Engineer: The target is a bacterial GIY-YIG nuclease family protein: MYYVYILQSKKNQSLYIGYTTDIEKRLTEHNSGKSQATRPFRPYELIYYEAFVNMKDAKSREEYLKSGWGRRTINKMLKNYFL

The starting antibody Fv, numbered sequentially along each chain, is: VH: QVQLKQSGPGLVQPSQSLSITCTVSGFGFELSSFHWVRQSPGKGLEWLGVIRADGKTYYNTPFTSRLSINKDNSKSQVFFKMNSLQSNDTAIYYCARTNLIIAPHFEYWGQGTLVTVSA VL: DILLTQSPVILSVSPGERVSFSCRASQSIYSAAHWYQQRTNGSPRLLIKYADFLNDGIPSRFSGSGSGTDFTLSINSVESEDIADYYCQQVYSYPYTFGAGTKLELK

Co-folded model of the target and the binder:
């Protein structure tokens, strides 16, 4: 399975959207400081993920969620989480 | 409150199998990974394996031929089975829980099951 | 397998003293180290996650530091309830491994 996931920083509440085939391993990499992009604002929590059978569909979804329209989608689908 | 309660026999004869059930209360069982760790005077804390939230298992190399971890989501139970016990398998066996959300740190532990392998 | 070496084996201190526990990994594990407390007849209790994040419900006198290969757990003012064994763990890769522990005792 191919996963698209959303993390939220416990430090500054910022969101990180990513792609992986192993969420548990990838989250450990983020929270252990291995990933340069997320290191300054660790630790992160996983707040959402989607699974795809096809890698290209997952990568297209990741690209969409990183867009301005994607942010609106995230706010709508996780409205209760964001208060 | 998440709690892990362990059951299973304490005395095992050589070459017999060990079975321990970890019964979990509280929410989030299906999103969690469950690890098994044993503790002995000779080897200290030793990681044995994991069953992840999706049901995939990973075992520490020395145990791959004789260890089986399973779960039942409907009963919130994790099952540990190890075959062919010998005296050096005498230890306290723990189940421990992580979850998918925060990556692997063992926040919740069972009370431990002392397993003694008799001569 | 990633070896974790803890030192010293035993720490003897008086109440109120500052103590530090050392854990060294055989290779870089970034900050993928956790610290546990185990009291006599108890299960391990998570204190510090990812080298320096205090777990919820743990007293603020506990702290952690380090990255790469060298990690430190500190208690800034030891209390009698802190008498226990202390273990580091790496979660960088399977198999997860633990240090051999450091025993904290009061004089």
């Amino acid at each position: 399975m191919y996963y698209v996931y959303i993390l939220q920083s416990k430090k500054n509440q910022s969101l990180y959207i990513g792609y992986t085939t192993d969420i548990e391993k990838r989250l450990t990499e983020h929270n252990s400081g291995k990933s340069q992009a997320t290191r300054p604002f660790r630790p992160y929590e996983l707040i959402y993920y989607e699974a795809f059978v096809n890698m290209k569909d997952a990568k297209s979804r990741e690209e969409y969620l990183k867009s301005g329209w994607g942010r609106r989608t995230i706010n709508k689908m996780l409205k209760n989480y964001f208060l | 409150q998440v709690q892990l309660k362990q059951s299973g026999p304490g005395l095992v004869q050589p070459s017999q199998s060990l079975s321990i059930t970890c019964t979990v209360s509280g929410f989030g069982f299906e999103l969690s990974s469950f690890h098994w760790v044993r503790q002995s005077p000779g080897k200290g804390l030793e990681w044995l394996g994991v069953i992840r939230a999706d049901g995939k298992t990973y075992y520490n190399t020395p145990f791959t031929s004789r260890l089986s971890i399973n779960k039942d989501n409907s009963k919130s139970q994790v099952f540990f089975k190890m075959n062919s016990l010998q005296s050096n398998d005498t230890a306290i066996y723990y189940c421990a829980r992580t979850n998918l959300i925060i990556a692997p740190h063992f926040e919740y532990w069972g009370q431990g099951t002392l397993v003694t392998v008799s001569a | 397998d990633i070896l974790l070496t803890q030192s010293p084996v035993i720490l003897s201190v008086s109440p109120g003293e500052r103590v530090s526990f050392s854990c060294r990994a055989s290779q870089s594990i970034y900050s993928a180290a956790h610290w546990y407390q185990q009291r006599t007849n108890g299960s391990p209790r998570l204190l510090i996650k990812y080298a320096d994040f205090l777990n919820d419900g743990i007293p603020s006198r506990f702290s952690g530091s380090g990255s790469g290969t060298d990690f430190t757990l500190s208690i800034n003012s030891v209390e009698s309830e802190d008498i226990a064994d202390y273990y580091c763990q790496q979660v960088y890769s399977y198999p997860y491994t633990f240090g051999a522990g450091t025993k904290l005792e009061l004089k």

Analyst: Every structure here, and every gain, loss or lack of change, is computed rather than measured.

Engineer: The first candidate is heavy A103L, in CDR-H3. What happens?

Analyst: The modelled interface deteriorates. Alanine grazes L27 in a target helix, whereas leucine grazes target N31 instead. The extra bulk buys no firm packing, so this spot may suit a small side chain.

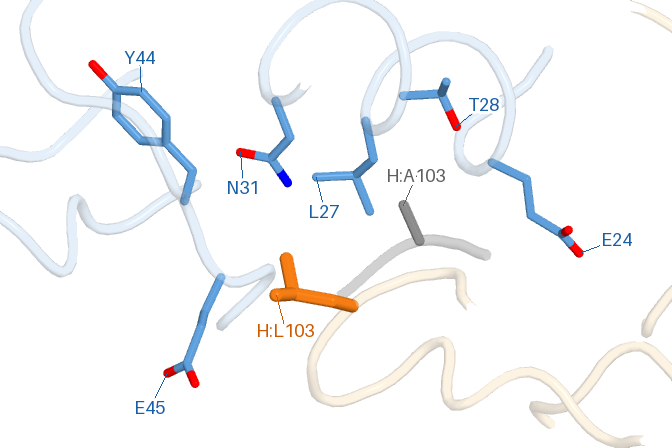
Heavy A103L near target L27 and N31, with the old side chain gray, the new one orange and target residues blue. In every panel, a dashed line is a polar contact in that particular model; the description keeps to bonds found in a majority of the models.

Engineer: What about heavy I101R + light Y30E?

Analyst: Predicted affinity falls sharply. The arginine gains a salt bridge to target E45 and a backbone hydrogen bond to target L46. But light E30, in CDR-L1, loses the tyrosine's packing on target S32, and light Y50 and D52 lose their bonds to target R42. This pair alone cannot tell us which swap is responsible.

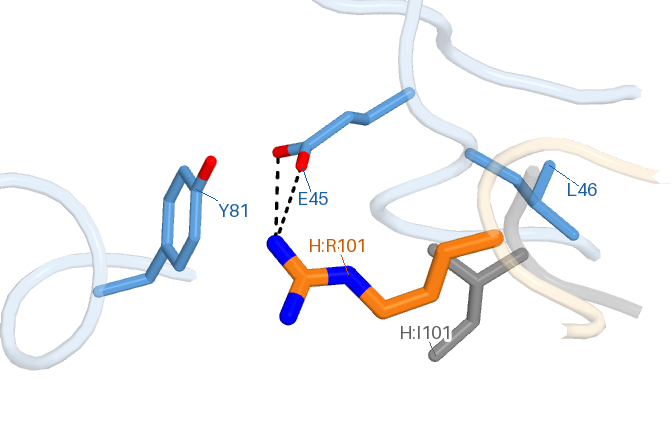
Heavy I101R beside target E45 and L46.

Engineer: And heavy S33G, in CDR-H1?

Analyst: It is predicted to be tolerated, with no real change. Serine's hydrogen bond to target E24 goes and glycine makes no lasting contact, so that bond seems dispensable. The starting design remains the running best.

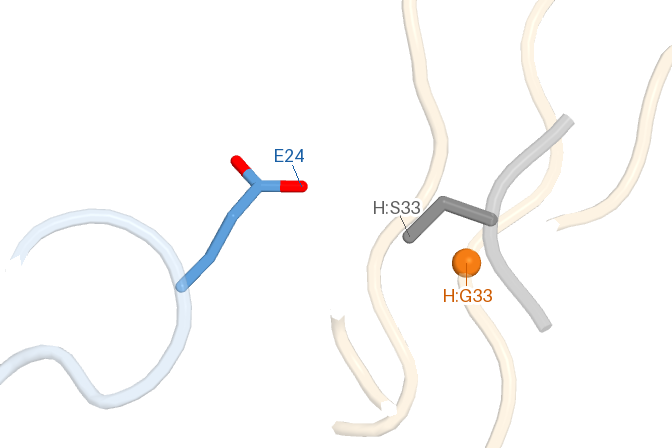
Heavy S33G beside target E24.

Engineer: How does light Y30E do alone?

Analyst: It is predicted to be severely damaging. Tyrosine rests against target S32 and K34, while glutamate keeps only K34. An acid near a lysine looks attractive, but no salt bridge appears. This swap could suffice to explain the earlier pair's decline.

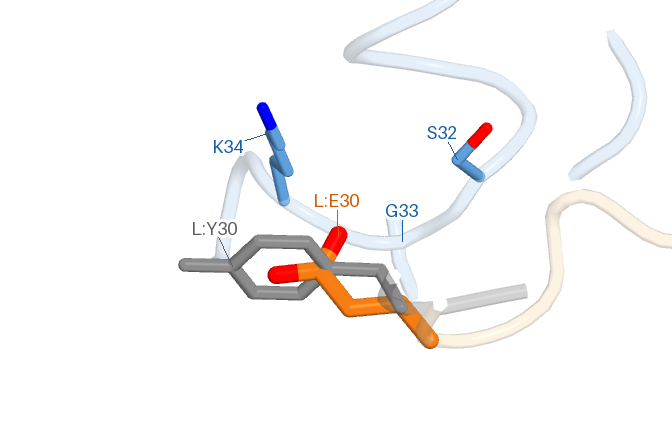
Light Y30E beside target S32, G33 and K34.

Engineer: And the shorter acid, light Y30D?

Analyst: Predicted affinity falls, though less steeply. Aspartate only brushes target S32 and K34, probably a poor substitute for a broad ring. Heavy I101 picks up packing on target E45 without making up the difference.

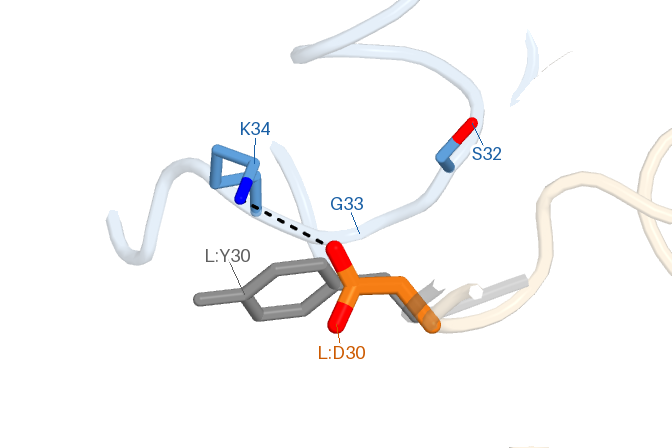
Light Y30D with target S32, G33 and K34.

Engineer: What does heavy I101F do?

Analyst: The modelled interface holds steady. Like isoleucine, phenylalanine lies against L46 on a target strand, and it adds a backbone hydrogen bond there and packing on target Y49. The ring fits, but the extra contacts bring no evident benefit, so it is not kept.

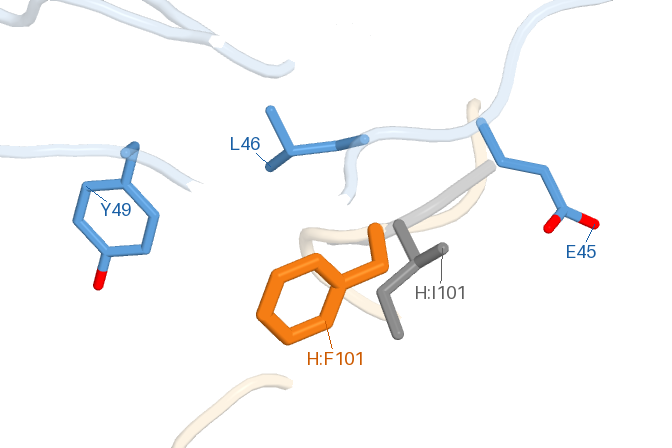
Heavy I101F near target E45, L46 and Y49.

Engineer: Next is light Y30R.

Analyst: The modelled interface deteriorates badly. Arginine still lies against target S32 and K34, while light F53 trades target R42 for target K10. With both charges faring poorly at light position 30, I infer a preference for the uncharged aromatic ring.

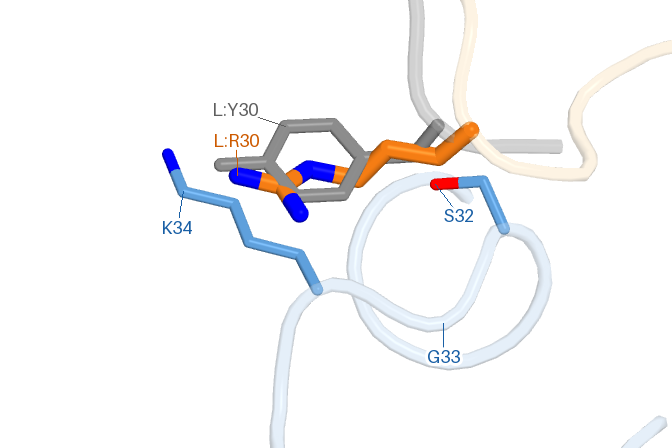
Light Y30R next to target S32, G33 and K34.

Engineer: What comes of heavy R52Y + heavy I101L?

Analyst: The pair is predicted to be highly damaging. The binder has no reliable placement, so new contacts cannot be read. Heavy R52, in CDR-H2, forms salt bridges with target D22 and E24, which tyrosine cannot do. That is a plausible cause, although the leucine may contribute.

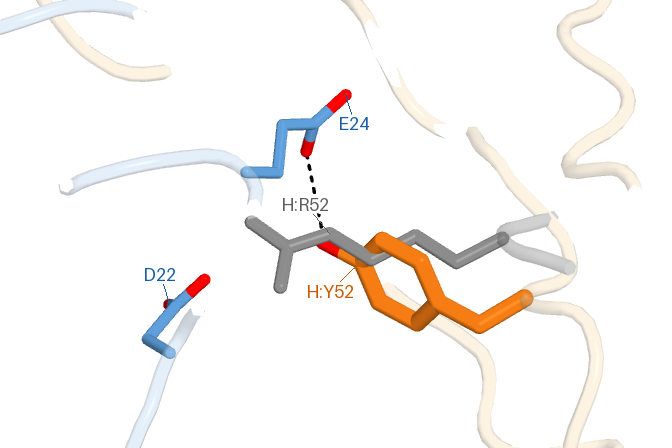
Heavy R52Y with target D22 and E24.

Engineer: And heavy R52Q + light Y30E?

Analyst: Predicted affinity drops steeply, and again the docking is too uncertain to interpret. Glutamine lacks the charge that pairs with the target's acids, but light Y30E is costly by itself, so the glutamine's share is unknown.

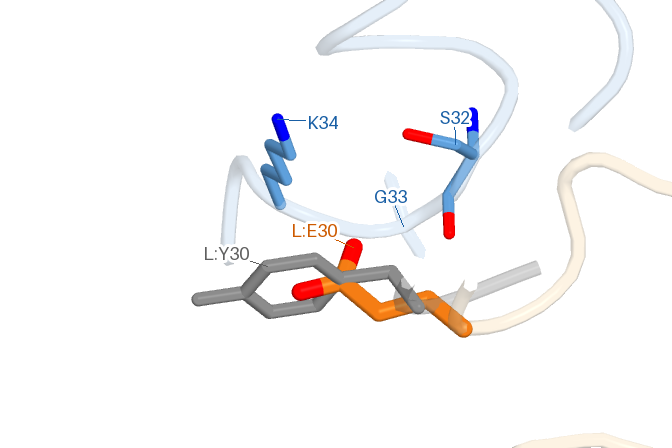
Light Y30E, one of the two swaps, near target S32 and K34.

Engineer: How about heavy P104N, in CDR-H3?

Analyst: The modelled interface improves. Proline only skims T28 on the target helix, whereas asparagine hydrogen-bonds to it. Heavy I101 and I102 also gain packing on target E45, and heavy I102 gains a backbone hydrogen bond to target N31. The amide suits threonine's hydroxyl, and removing proline may let the loop settle. This becomes the running best.

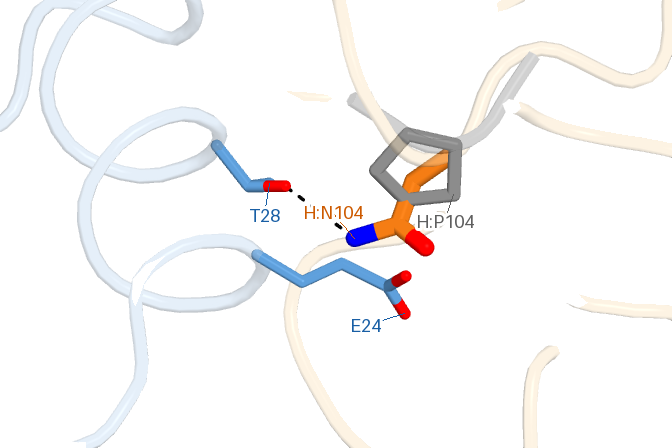
Heavy P104N near target E24 and T28.

Engineer: On that background, what about heavy L100G + heavy I101N?

Analyst: Predicted affinity falls. Heavy L100 covers target I23, E24, L46 and Y49, and glycine holds none of them. Heavy N101 just grazes target L46, losing isoleucine's backbone bond there and its packing on target E45. Uncovering a largely hydrophobic patch probably hurts, but the two effects cannot be separated.

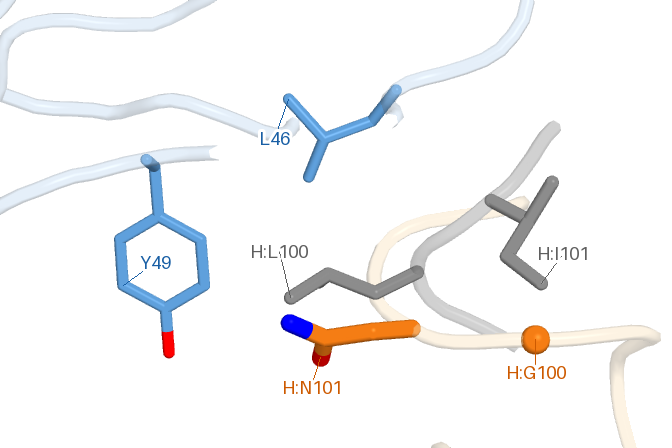
Heavy L100G + heavy I101N near target L46 and Y49, with the old binder laid onto the new pose.

Engineer: What happens with heavy A103S?

Analyst: The swap is predicted to be damaging. In the running best, alanine sits against target L27. Serine leaves it for a faint contact with target E24, and heavy L100 loses target I23 and L46. Taken with the leucine result, this suggests the position needs to be both small and nonpolar.

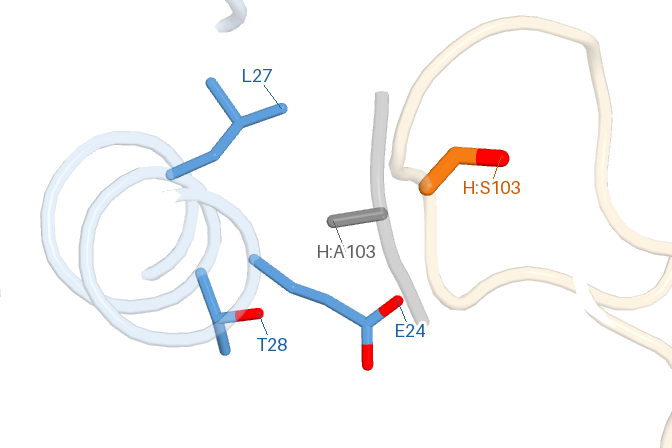
Heavy A103S near target E24, L27 and T28.

Engineer: And light F53E, in CDR-L2?

Analyst: The modelled interface deteriorates markedly. Phenylalanine rests on R42 and P43 in a target loop, while glutamate keeps only the proline and forms no salt bridge. Heavy L100 also loses much of its packing, so the ring may help seat the whole binder.

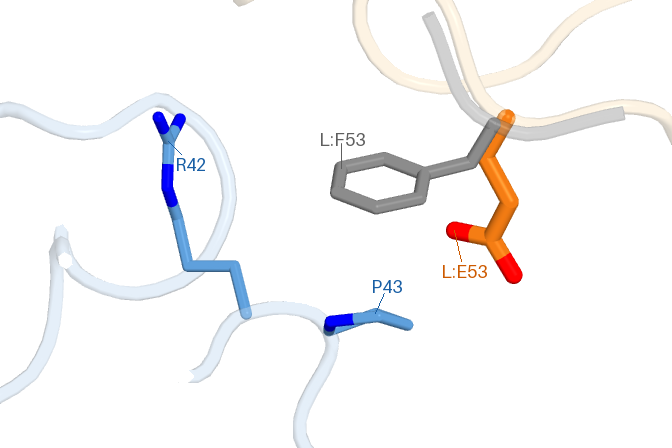
Light F53E beside target R42 and P43.

Engineer: What does heavy R52E give?

Analyst: A large fall in predicted affinity. The salt bridges give way to a negative charge close to target D22, and heavy L100 comes off target I23, L46 and Y49. A new hydrogen bond from heavy T98 to target E24 does not compensate. Repulsion is the likely cause, and every candidate lacking this positive charge has fared badly.

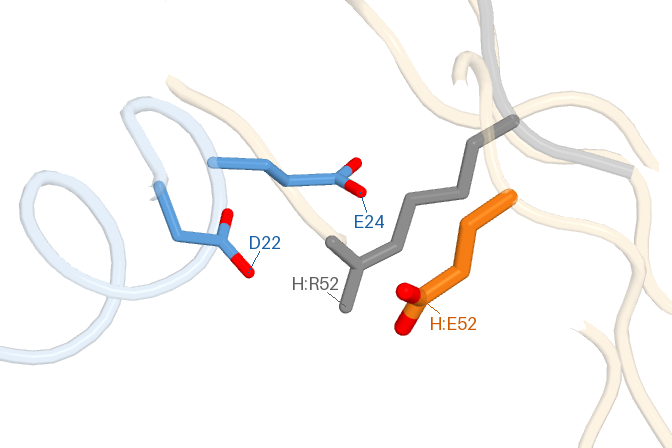
Heavy R52E near target D22 and E24.

Engineer: How does heavy I101S + light D52E fare?

Analyst: Together they are predicted to be advantageous, and this becomes the running best. Serine gives up packing on target E45 but keeps the backbone bond to target L46, which needs no large side chain. Glutamate, in CDR-L2, preserves aspartate's salt bridge to target R42 with a longer reach. Light S31 and Y50 lose their hydrogen bonds to that arginine, and heavy L100 loses target Y49. The contacts do not explain the gain, and neither swap can be credited alone.

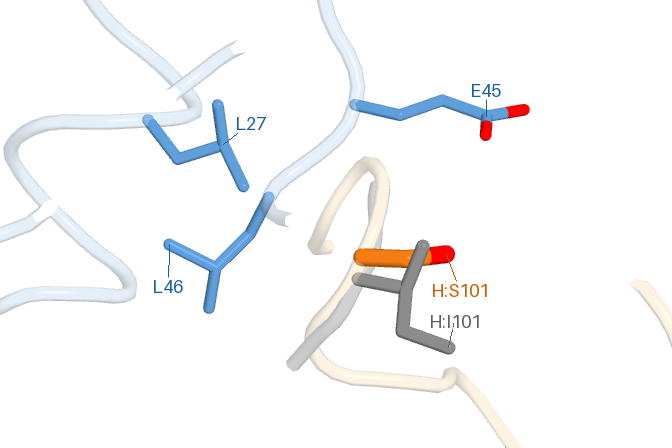
Heavy I101S near target L27, E45 and L46.

Engineer: And heavy N104Q + light Y50K?

Analyst: Predicted affinity falls a long way, and no dependable pose emerges. In the running best, heavy N104 hydrogen-bonds to target T28, and light Y50 lies across target T28, N31 and S32. A longer amide might misplace the bond, and lysine lacks the flat ring, but either swap could be responsible.

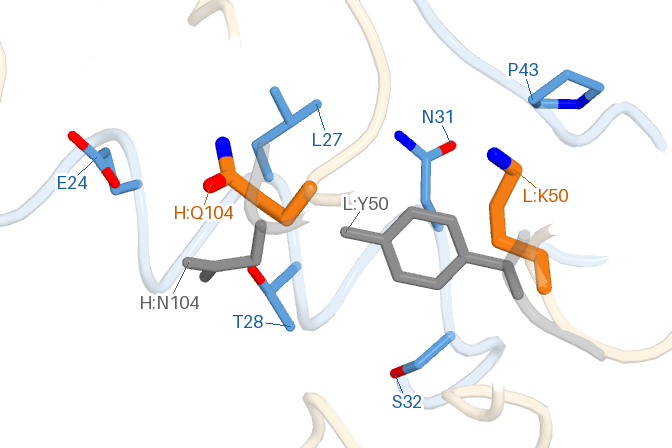
Heavy N104Q + light Y50K near target T28, N31 and S32.

Engineer: Which design comes out best overall?

Analyst: The one carrying heavy P104N + heavy I101S + light D52E. Its modelled interface is confidently placed and greatly improved over the start. Its sequence is: VH: QVQLKQSGPGLVQPSQSLSITCTVSGFGFELSSFHWVRQSPGKGLEWLGVIRADGKTYYNTPFTSRLSINKDNSKSQVFFKMNSLQSNDTAIYYCARTNLSIANHFEYWGQGTLVTVSA VL: DILLTQSPVILSVSPGERVSFSCRASQSIYSAAHWYQQRTNGSPRLLIKYAEFLNDGIPSRFSGSGSGTDFTLSINSVESEDIADYYCQQVYSYPYTFGAGTKLELK

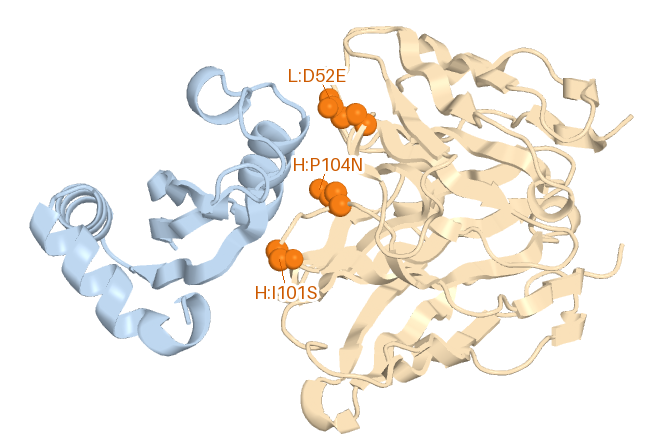
The final complex, with the target pale blue, the binder pale orange and the changed side chains as orange spheres.

Engineer: So what does this target want from a binder?

Analyst: The predictions favor charged partners at two sites: arginine at heavy 52 facing target D22 and E24, and an acid at light 52 facing target R42. They favor aromatic rings at light 30, against target S32 and K34, and at light 53, against target R42 and P43. Tyrosine at light 50 and leucine at heavy 100 also look worth keeping, though each is changed only as part of a pair.

Along the target helix, they favor a small nonpolar residue at heavy 103 against L27 and asparagine at heavy 104 bonding to T28. Heavy 101 can hold target L46 through its backbone and accepts quite different side chains, and heavy 33 can do without its hydroxyl.

They argue against an acid at heavy 52, extra bulk or polarity at heavy 103, and trading the light-chain rings for charges, even where an opposite charge on the target lies nearby.